The starting design was a 71-residue helical minibinder directed at the GST C-terminal domain of glutathione S-transferase omega-like 3 from Saccharomyces cerevisiae.

Target sequence: PRSLEAQITEFNSWVYDKINNGVYKAGFAECAEVYEREVTSLFQYLDKLENLLDKKYTDLEAEYGKNNKDKILDRYFAIGDTLTEADVRLYPTIVRFDVVYHQHFKCNLATIRDDYSRIHTWLKNIYWRHEAFQRTTDFTHIKLGYTRSQPRV

Starting binder: GKEDRKLGGKTLAEAISELRRVAREHPEYREQALIQAKFLEDLQEEDDEAIVAYALKNMKPSVMEVVAALN

Co-folded model of the target and the binder:
């Protein structure tokens, strides 16, 4: 049995190489052969992530009952049953995937919203329930900084 | 119903429409506005009312300030 820290380290390693960087490897590919290889690899690893999260979700359903969605989502994280570095490092790529990487980087074989239901549930759970992630994607944070630095009469 | 869900006095449909207008009219905010619009669309489709209530409470300050500041 591997420690939680070891599991997070292994997870972060392939997420970094294959997902976080995978979108850039596909998006900046210099020829069709490299693009096809890198976009295929990216989606193979999104499939791997989906399968990992599917197992986590179904194990939680078995523990808490499929109708107890609130308790399931309280423990639904990439590694372990609380928020960890695994979620923190995964989030920036997934939150941008459908808006940025699918459209502008030609990472276009599938979308998170339509084709990866467990990843999509994980993303919604992080955004909706954990205020800190709302702030990192928060449009109003930039606006508030502008307003507060220019006081008016 | 799902169409009755509100964020600060606006329906989710109204908020989504305003965020999409921001994305069209203000390229410097396009990414953030579209990301927020997608989360509201997802919330509009969510079946669990307790989850919806929690999300609407949590999202209110950030989304409402964007909509108000740019109108």
């Amino acid at each position: 049995p591997r420690s939680l820290e070891a599991q997070i380290t292994e997870f972060n390693s392939w997420v970094y190489d294959k997902i976080n960087n995978g979108v850039y490897k596909a998006g900046f590919a210099e020829c069709a052969e490299v693009y096809e290889r890198e976009v295929t690899s990216l989606f193979q690893y999104l499939d791997k992530l989906e399968n990992l999260l599917d197992k986590k979700y179904t194990d939680l359903e078995a523990e808490y009952g499929k109708n107890n969605k609130d308790k399931i989502l309280d423990r639904y994280f990439a590694i372990g049953d609380t928020l960890t570095e695994a979620d923190v490092r995964l989030y920036p790529t997934i939150v941008r995937f459908d808006v940025v990487y699918h459209q502008h980087f030609k990472c276009n074989l599938a979308t998170i919203r339509d084709d990866y239901s467990r990843i999509h549930t994980w993303l919604k759970n992080i955004y909706w329930r954990h205020e800190a992630f709302q702030r990192t994607t928060d449009f109003t944070h930039i606006k508030l900084g502008y307003t507060r630095s220019q006081p008016r009469v | 119903g799902k169409e009755d869900r509100k964020l600060g006095g606006k329906t989710l449909a109204e908020a989504i429409s305003e965020l999409r207008r921001v994305a069209r009219e203000h390229p410097e905010y396009r990414e953030q506005a579209l990301i927020q619009a997608k989360f509201l669309e997802d919330l509009q489709e969510e079946d669990d009312e307790a989850i919806v209530a929690y999300a609407l409470k949590n999202m209110k300050p950030s989304v409402m300030e964007v909509v108000a500041a740019l109108n």

All structures and effects on binding were computed with a model, and none was measured.

The binder's helix 2 supplied most of the interface. Its F39 lay against target V95, L123 and Y127, while its acidic residues formed salt bridges: E31 with target R96, and E41 and D42 with target R113. Binder helix 3 rested on target W128 and R129, and helix 4 reached the target loop around F139. Each candidate was made from the best design so far, called the parent.

## Candidate 1

The edits were K38→Y and F39→I in helix 2, with A69→S in helix 4. Of parent and candidate, the better predicted binder was the candidate, which became the new parent.

Binder K38 had held a positive charge near target R113. Tyrosine kept the packing on target D98 and V99, hydrogen-bonded to D98 and made a backbone hydrogen bond with R113. Binder I39 retained only target Y127, and binder S69 had no stable contact. Relief of charge repulsion was a plausible source of the gain, though the edits were tested together.

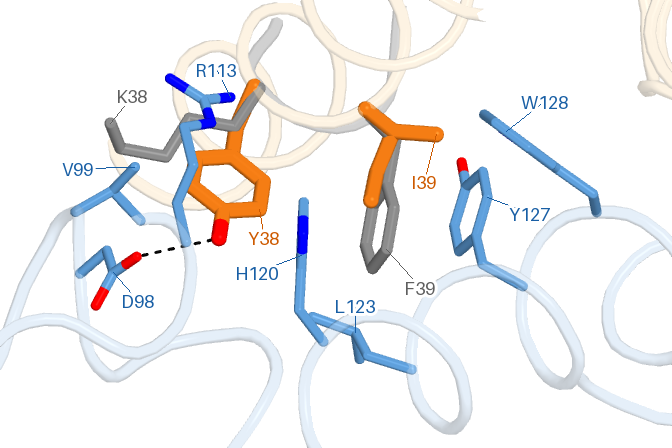
K38→Y and F39→I near target D98, V99, R113 and Y127, with old side chains gray, new ones orange and target residues blue. The close-ups each come from a single predicted structure, whose polar contacts are dashed; a bond that most other predictions lack is treated as absent in the text.

## Candidate 2

Q32→I in helix 2 was paired with V66→L in helix 4. Set against the parent, the candidate was indistinguishable in predicted binding, and the parent stayed.

Binder position 32 traded target F139 and I142 for T137, while position 66 let go of F139. The binder shifted, bringing its I35 onto target V99 and its L40 onto W128 as other contacts lapsed. Gains and losses may have cancelled.

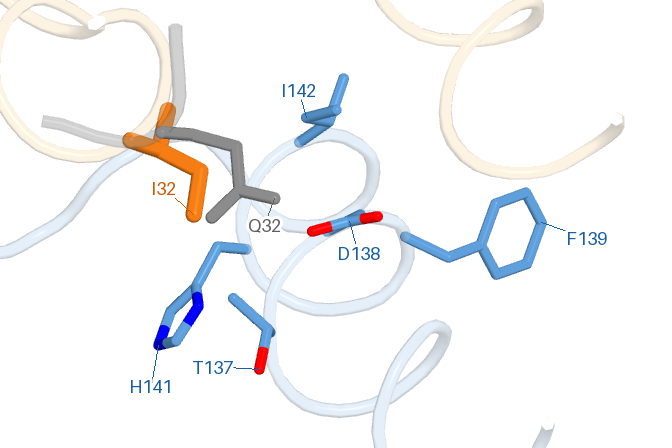
Q32→I beside target T137, F139 and I142.

## Candidate 3

I39→F restored the starting residue in helix 2. Predicted engagement with the target intensified, and this candidate became the parent.

Where isoleucine had reached only target Y127, phenylalanine also met V95, L123 and K124. The longer, flat side chain probably filled this largely hydrophobic patch better. The result also implied that candidate 1 had improved despite F39→I, through one or both of its other edits.

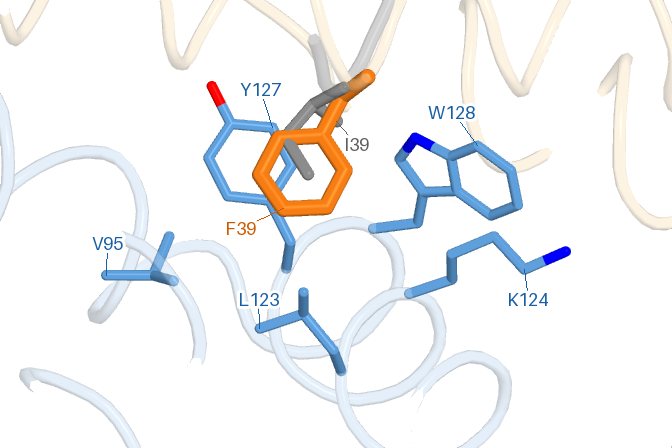
I39→F among target V95, L123, K124 and Y127.

## Candidate 4

F39→W enlarged the same side chain. In the model it appeared strongly detrimental to binding and was dropped.

Tryptophan kept the phenylalanine's partners and added target W128. Elsewhere, however, binder Y38 lost target H120, D42 lost K124, and Y54 lost R129. The double ring may have been too bulky to let its neighbours settle, so touching more of the target at this position did not help.

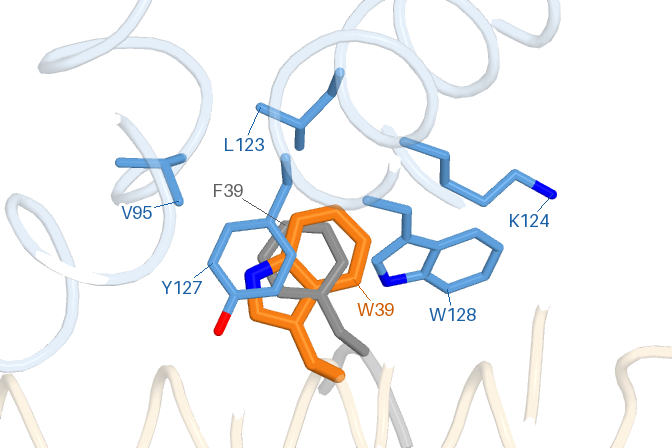
F39→W among target V95, L123, Y127 and W128.

## Candidate 5

L34→W and D42→Y put aromatic residues on helix 2. The candidate was predicted to behave as a severely compromised binder, and the parent was retained.

No reliable bound arrangement emerged. In the parent, binder L34 had only grazed target V99, but D42 had formed a salt bridge with target R113 and a hydrogen bond with H120. Losing that carboxylate, adding bulk, or both could have prevented docking.

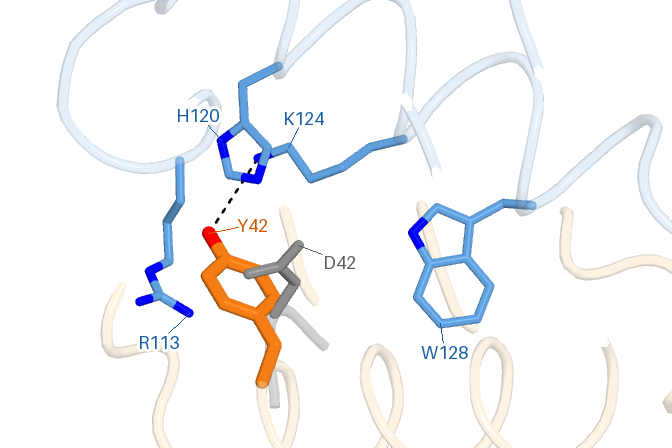
D42→Y with target R113, H120, K124 and W128.

## Candidate 6

The edit was N58→Y in helix 3. Between this candidate and the parent, the model favored the parent as the better binder.

Binder N58 had made a backbone hydrogen bond with target Q134. Tyrosine merely brushed Q134 and W128, and binder D42 also lost its packing on W128. A compact polar residue seemed to suit this spot better than a large ring.

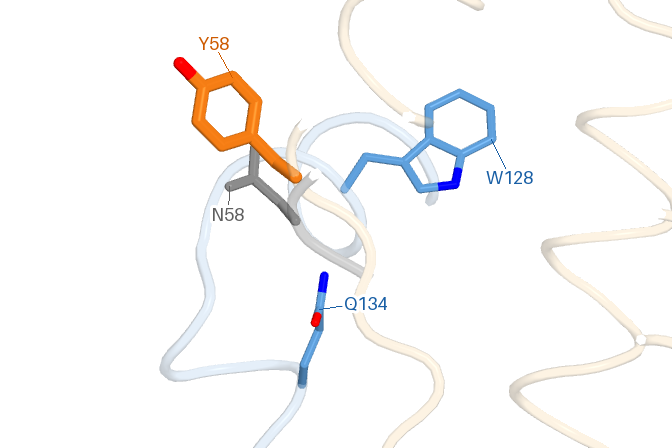
N58→Y near target W128 and Q134.

## Candidate 7

This candidate combined E28→N in a loop, E31→Y in helix 2 and S69→W in helix 4. Compared with the parent, its computed binding was inferior, and it was set aside.

Binder Y31 still touched target V100 but gave up the glutamate's packing and salt bridge with R96. Neither N28 nor W69 of the binder made a lasting contact. The missing charge pair was the likeliest cause, although it was not tested alone.

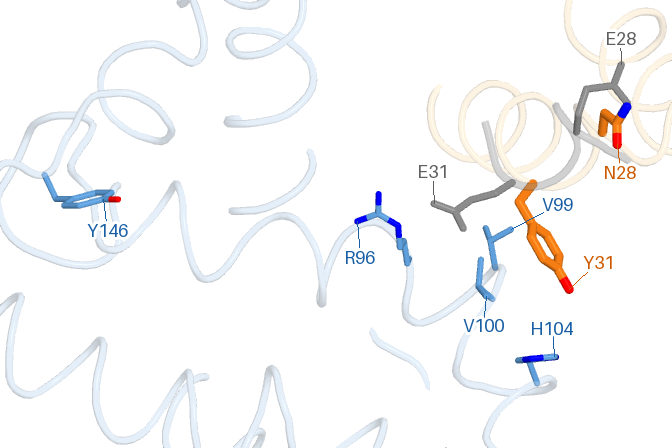
E31→Y and E28→N near target R96, V100 and Y146.

## Candidate 8

Y54→F in helix 3 came with V66→E in helix 4. Modelled engagement likely remained steady, so the parent was unchanged.

Binder F54 lay against target R129 as tyrosine had, suggesting that the hydroxyl added little to the ring's contact. Binder position 66 had no consistent partner before or after.

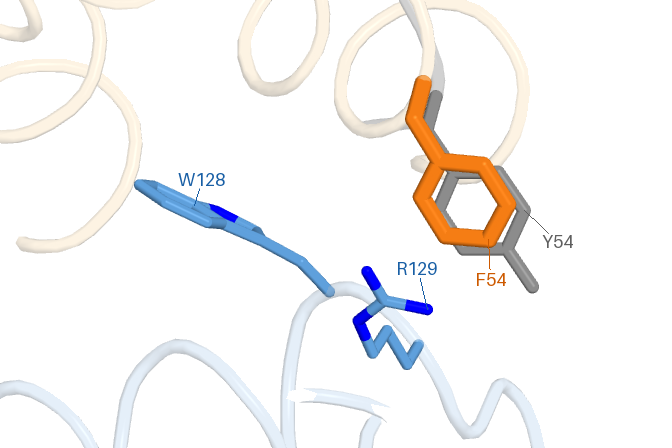
Y54→F beside target W128 and R129.

## Candidate 9

R30→E and Q32→E made helix 2 more acidic. Together they appeared inconsequential for predicted binding and were not kept.

Binder position 30 lost a faint contact with target H104. Position 32, previously skimming target T137 and D138, now rested on F139, while binder Y38 lost target H120. Both original side chains had been marginal in this parent, which may explain the tolerance for new charges.

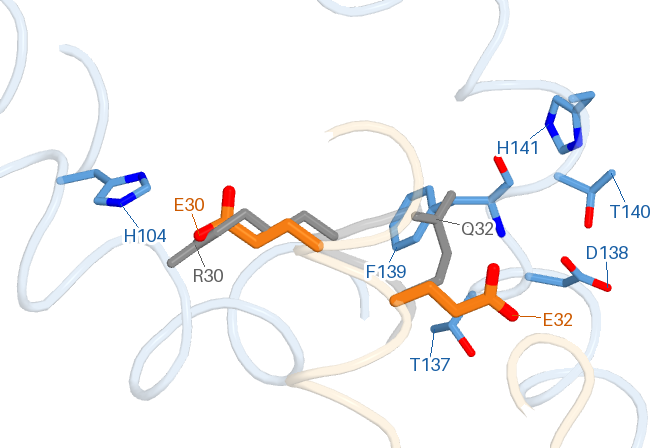
Q32→E and R30→E near target H104, T137, D138 and F139.

## Candidate 10

R30→H, L34→Q and F39→V all lay in helix 2. The candidate behaved in the model as a compromised binder and was discarded.

Binder H30 stayed at the fringe of target H104, and Q34 settled on V99. Valine at binder position 39 kept target Y127 but lost V95, L123 and K124, and the binder moved. The resemblance to the earlier isoleucine suggested that a short, branched residue underfilled the patch.

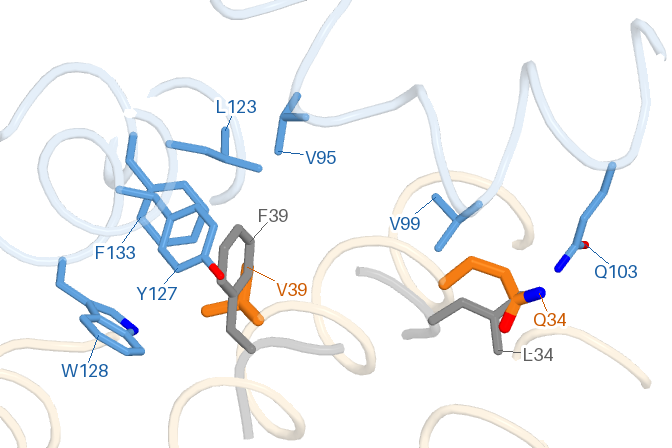
F39→V and L34→Q with target V95, V99, L123 and Y127.

## Candidate 11

The edits were L34→F and F39→S in helix 2, plus E46→N in the following loop. Of the two designs, the parent was by far the better predicted binder and remained in place.

The model could not place the candidate with confidence. Serine removed the ring that had met target V95, L123, K124 and Y127, and asparagine removed the charge paired with target K124. Either loss, or the added bulk near target V99, could have contributed.

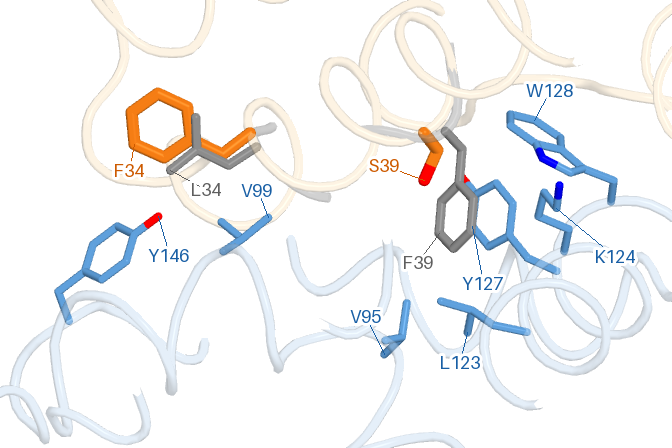
F39→S and L34→F with target V95, V99, K124 and Y127.

## Candidate 12

I51→M in helix 3 was combined with E65→R in helix 4. Set against the parent, the candidate showed superior predicted binding, and both edits were carried forward.

Binder I51 had touched target K69 and W128, whereas methionine lay on K124 and W128. Binder R65 came lightly against the target loop from F139 to I142, where glutamate had made no stable contact. As the binder repositioned, its F39 gained target W128, I35 gained V99, and D48 gained K69, though some other packing was lost. Flexible methionine may have eased the fit around W128, but its effect was not separated from the arginine's.

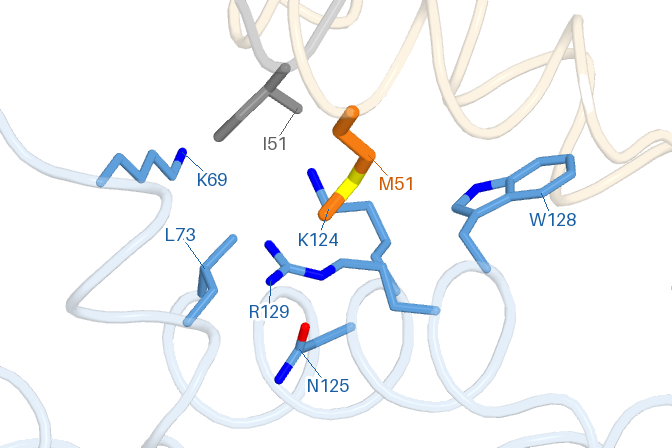
I51→M near target K69, K124 and W128.

## Candidate 13

R21→E in helix 1 accompanied Q36→A and F39→M in helix 2. Engagement was predicted to fade, and the parent was kept.

Binder E21 removed a like-charge approach to target R148, along with the packing there. Binder A36 lost the glutamine's hydrogen bond to the target T137 backbone and its contact with F139, and binder M39 no longer reached target V95. The binder shifted, and these losses apparently outweighed any electrostatic relief.

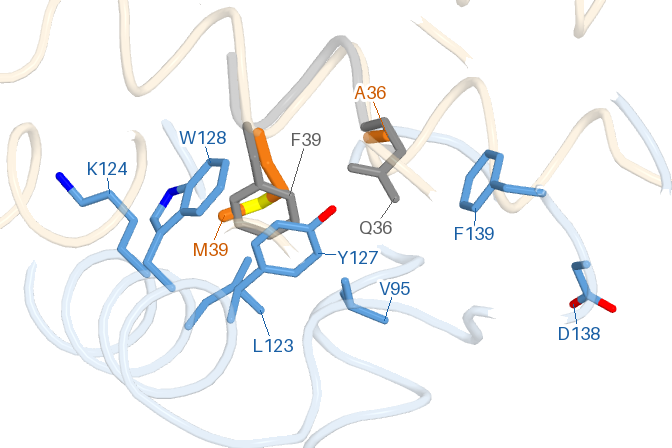
F39→M and Q36→A near target V95, Y127, W128 and F139.

## Candidate 14

M51→L and Y54→W both altered helix 3. The pair appeared highly detrimental to computed binding and was rejected.

Binder L51 held target W128 but lost K124, while W54 kept the tyrosine's partners, target W128 and R129. The binder moved, separating its Y29 from target I142, I35 from V99, and D48 from K69. Branching or bulk beside W128 may have disturbed the fit, but the contacts did not fully explain so large a drop.

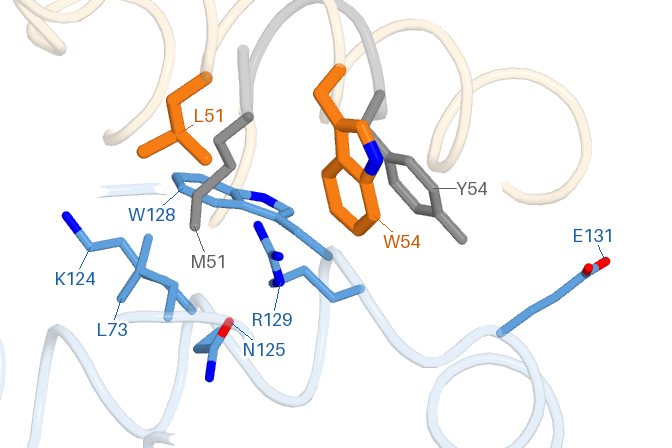
M51→L and Y54→W beside target K124, W128 and R129.

## Candidate 15

I35→F and D42→G in helix 2 were joined by S62→D in helix 4. The candidate was modelled as a greatly weakened binder and went no further.

Glycine lost the salt bridge to target R113 and the hydrogen bond to H120. Binder D62 lost the serine's hydrogen bond to target D138, plausibly because the acids repelled each other. Binder F35 touched target V99 and F139, but in the altered pose the bridge from binder E31 to target R96 was also gone. The damage was probably shared among these polar losses.

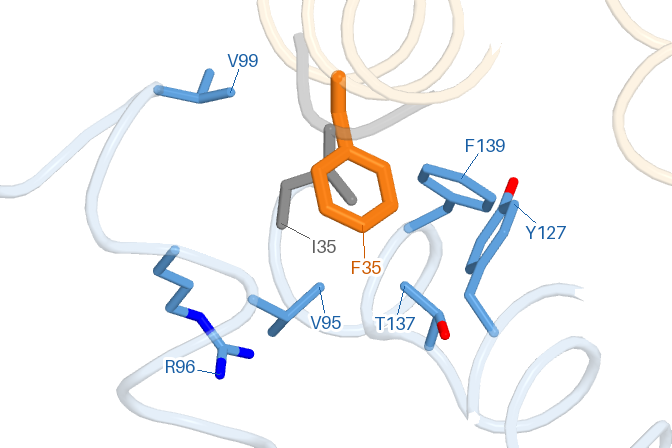
I35→F among target R96, V99, T137 and F139.

## Candidate 16

The edits were L34→Y and D42→E in helix 2. Of parent and candidate, the one expected to bind better was the parent, which stayed.

Binder Y34 still met target V99. Binder E42 preserved the bonds to target R113 and H120 but lost packing on K124, and binder Y38 lost its backbone hydrogen bond with R113 as the pose changed. The longer acid may have kept its partners only by displacing the helix, though the new tyrosine could also have moved it.

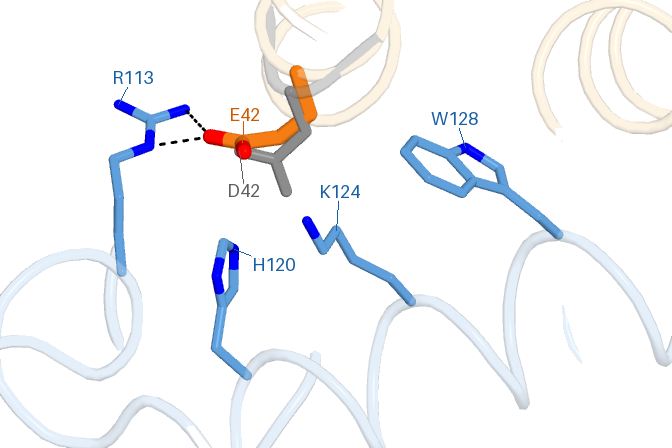
D42→E with target R113, H120 and K124.

## Candidate 17

Q36→N shortened a helix 2 side chain by one carbon. Compared with the parent, predicted binding was inferior, so glutamine was retained.

Asparagine hydrogen-bonded to target Y127 instead of the T137 backbone and no longer touched F139. The binder shifted, and its K60 left target Y127 and Q134. With the amide group unchanged, this single edit pointed to the importance of reach.

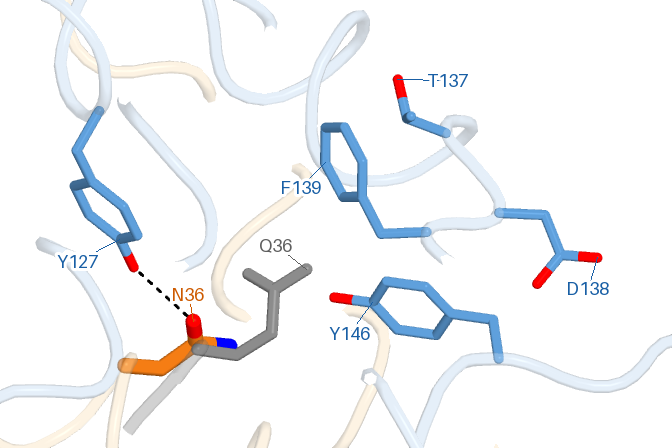
Q36→N near target Y127, T137 and F139.

## Candidate 18

E25→R in helix 1 came with A33→L and L40→F in helix 2. Modelled engagement likely faded, and none of the edits was kept.

Binder R25 lost a glancing contact with target R148, and L33 only grazed target F139, as alanine had. Binder F40 gained packing on target W128, but F39 lost K124, K60 lost Y127, and S62 lost F139. Crowding was one possible cause, and a new positive charge near R148 was another.

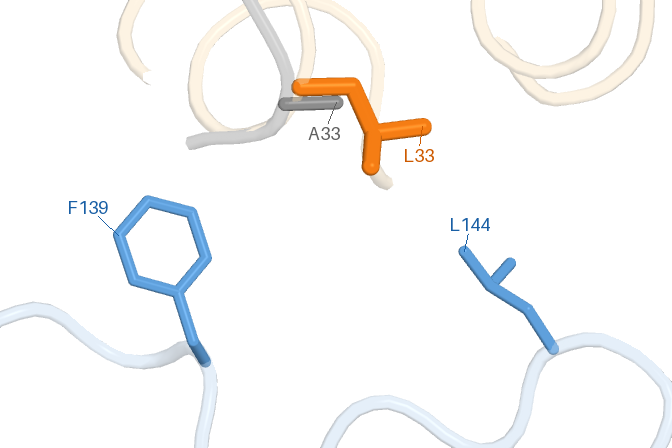
A33→L near target F139 and L144.

## Candidate 19

F39→I in helix 2 was paired with S62→N in helix 4. The edits appeared detrimental to predicted binding, and the parent stood.

Isoleucine again reached only target Y127. Binder N62 lost the serine's hydrogen bond to target D138 and its packing on F139, and the binder shifted. The decline agreed with the earlier direct comparison at position 39, though N62 may have added to it.

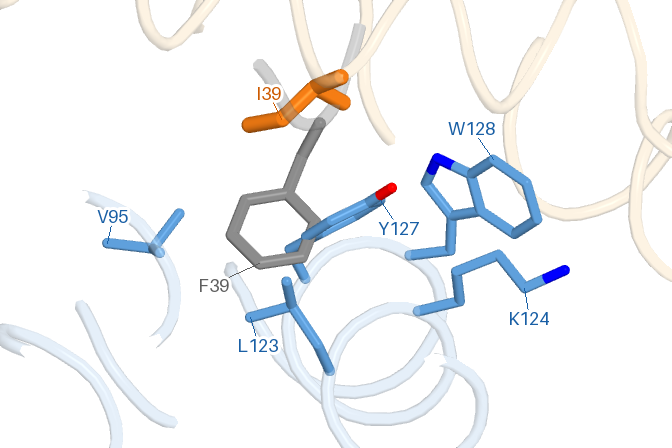
F39→I among target V95, L123, Y127 and W128.

## The resulting design

Candidate 12 was the best overall, with this sequence: GKEDRKLGGKTLAEAISELRRVAREHPEYREQALIQAYFLEDLQEEDDEAMVAYALKNMKPSVMRVVASLN

It carried K38→Y, I51→M, E65→R and A69→S. It was predicted to bind far better than the starting design, and its interface was modelled with confidence.

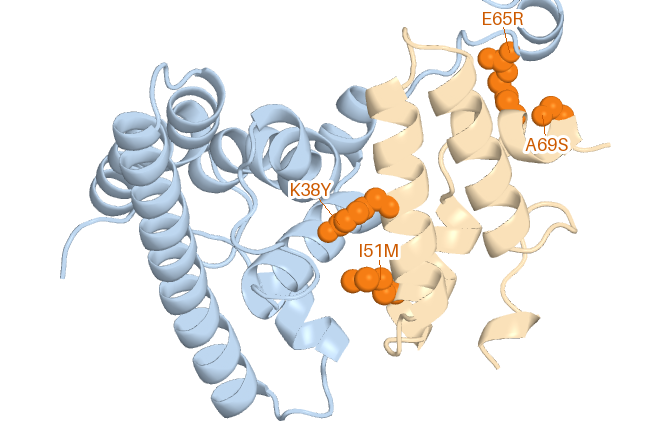
The whole final complex, with the target pale blue, the binder pale orange and side chains that differ from the start as orange spheres.

## What the predictions favored

At the centre, the predictions favored phenylalanine at binder position 39, against target V95, L123, K124, Y127 and W128. In direct comparisons isoleucine was worse and tryptophan far worse. Valine, methionine and serine also appeared in poorer candidates, alongside other edits.

Around that ring, they favored polar side chains of suitable charge and length. Binder Q36 reached the target T137 backbone where asparagine fell short. Evidence from combined edits supported neutral Y38 beside target D98 and R113, a short acid at position 42 for target R113 and H120, glutamate at 31 for target R96, and serine at 62 for target D138. On helix 3, the preferred design placed flexible M51, introduced together with R65, against target K124 and W128, and a single aromatic ring at position 54 against target R129.

Binder positions 30, 32 and 66 tolerated the substitutions tried. The predictions argued against removing the acids that faced the target's arginines, shrinking the residues at 36 or 39, and assuming that extra bulk around target W128 would improve the fit.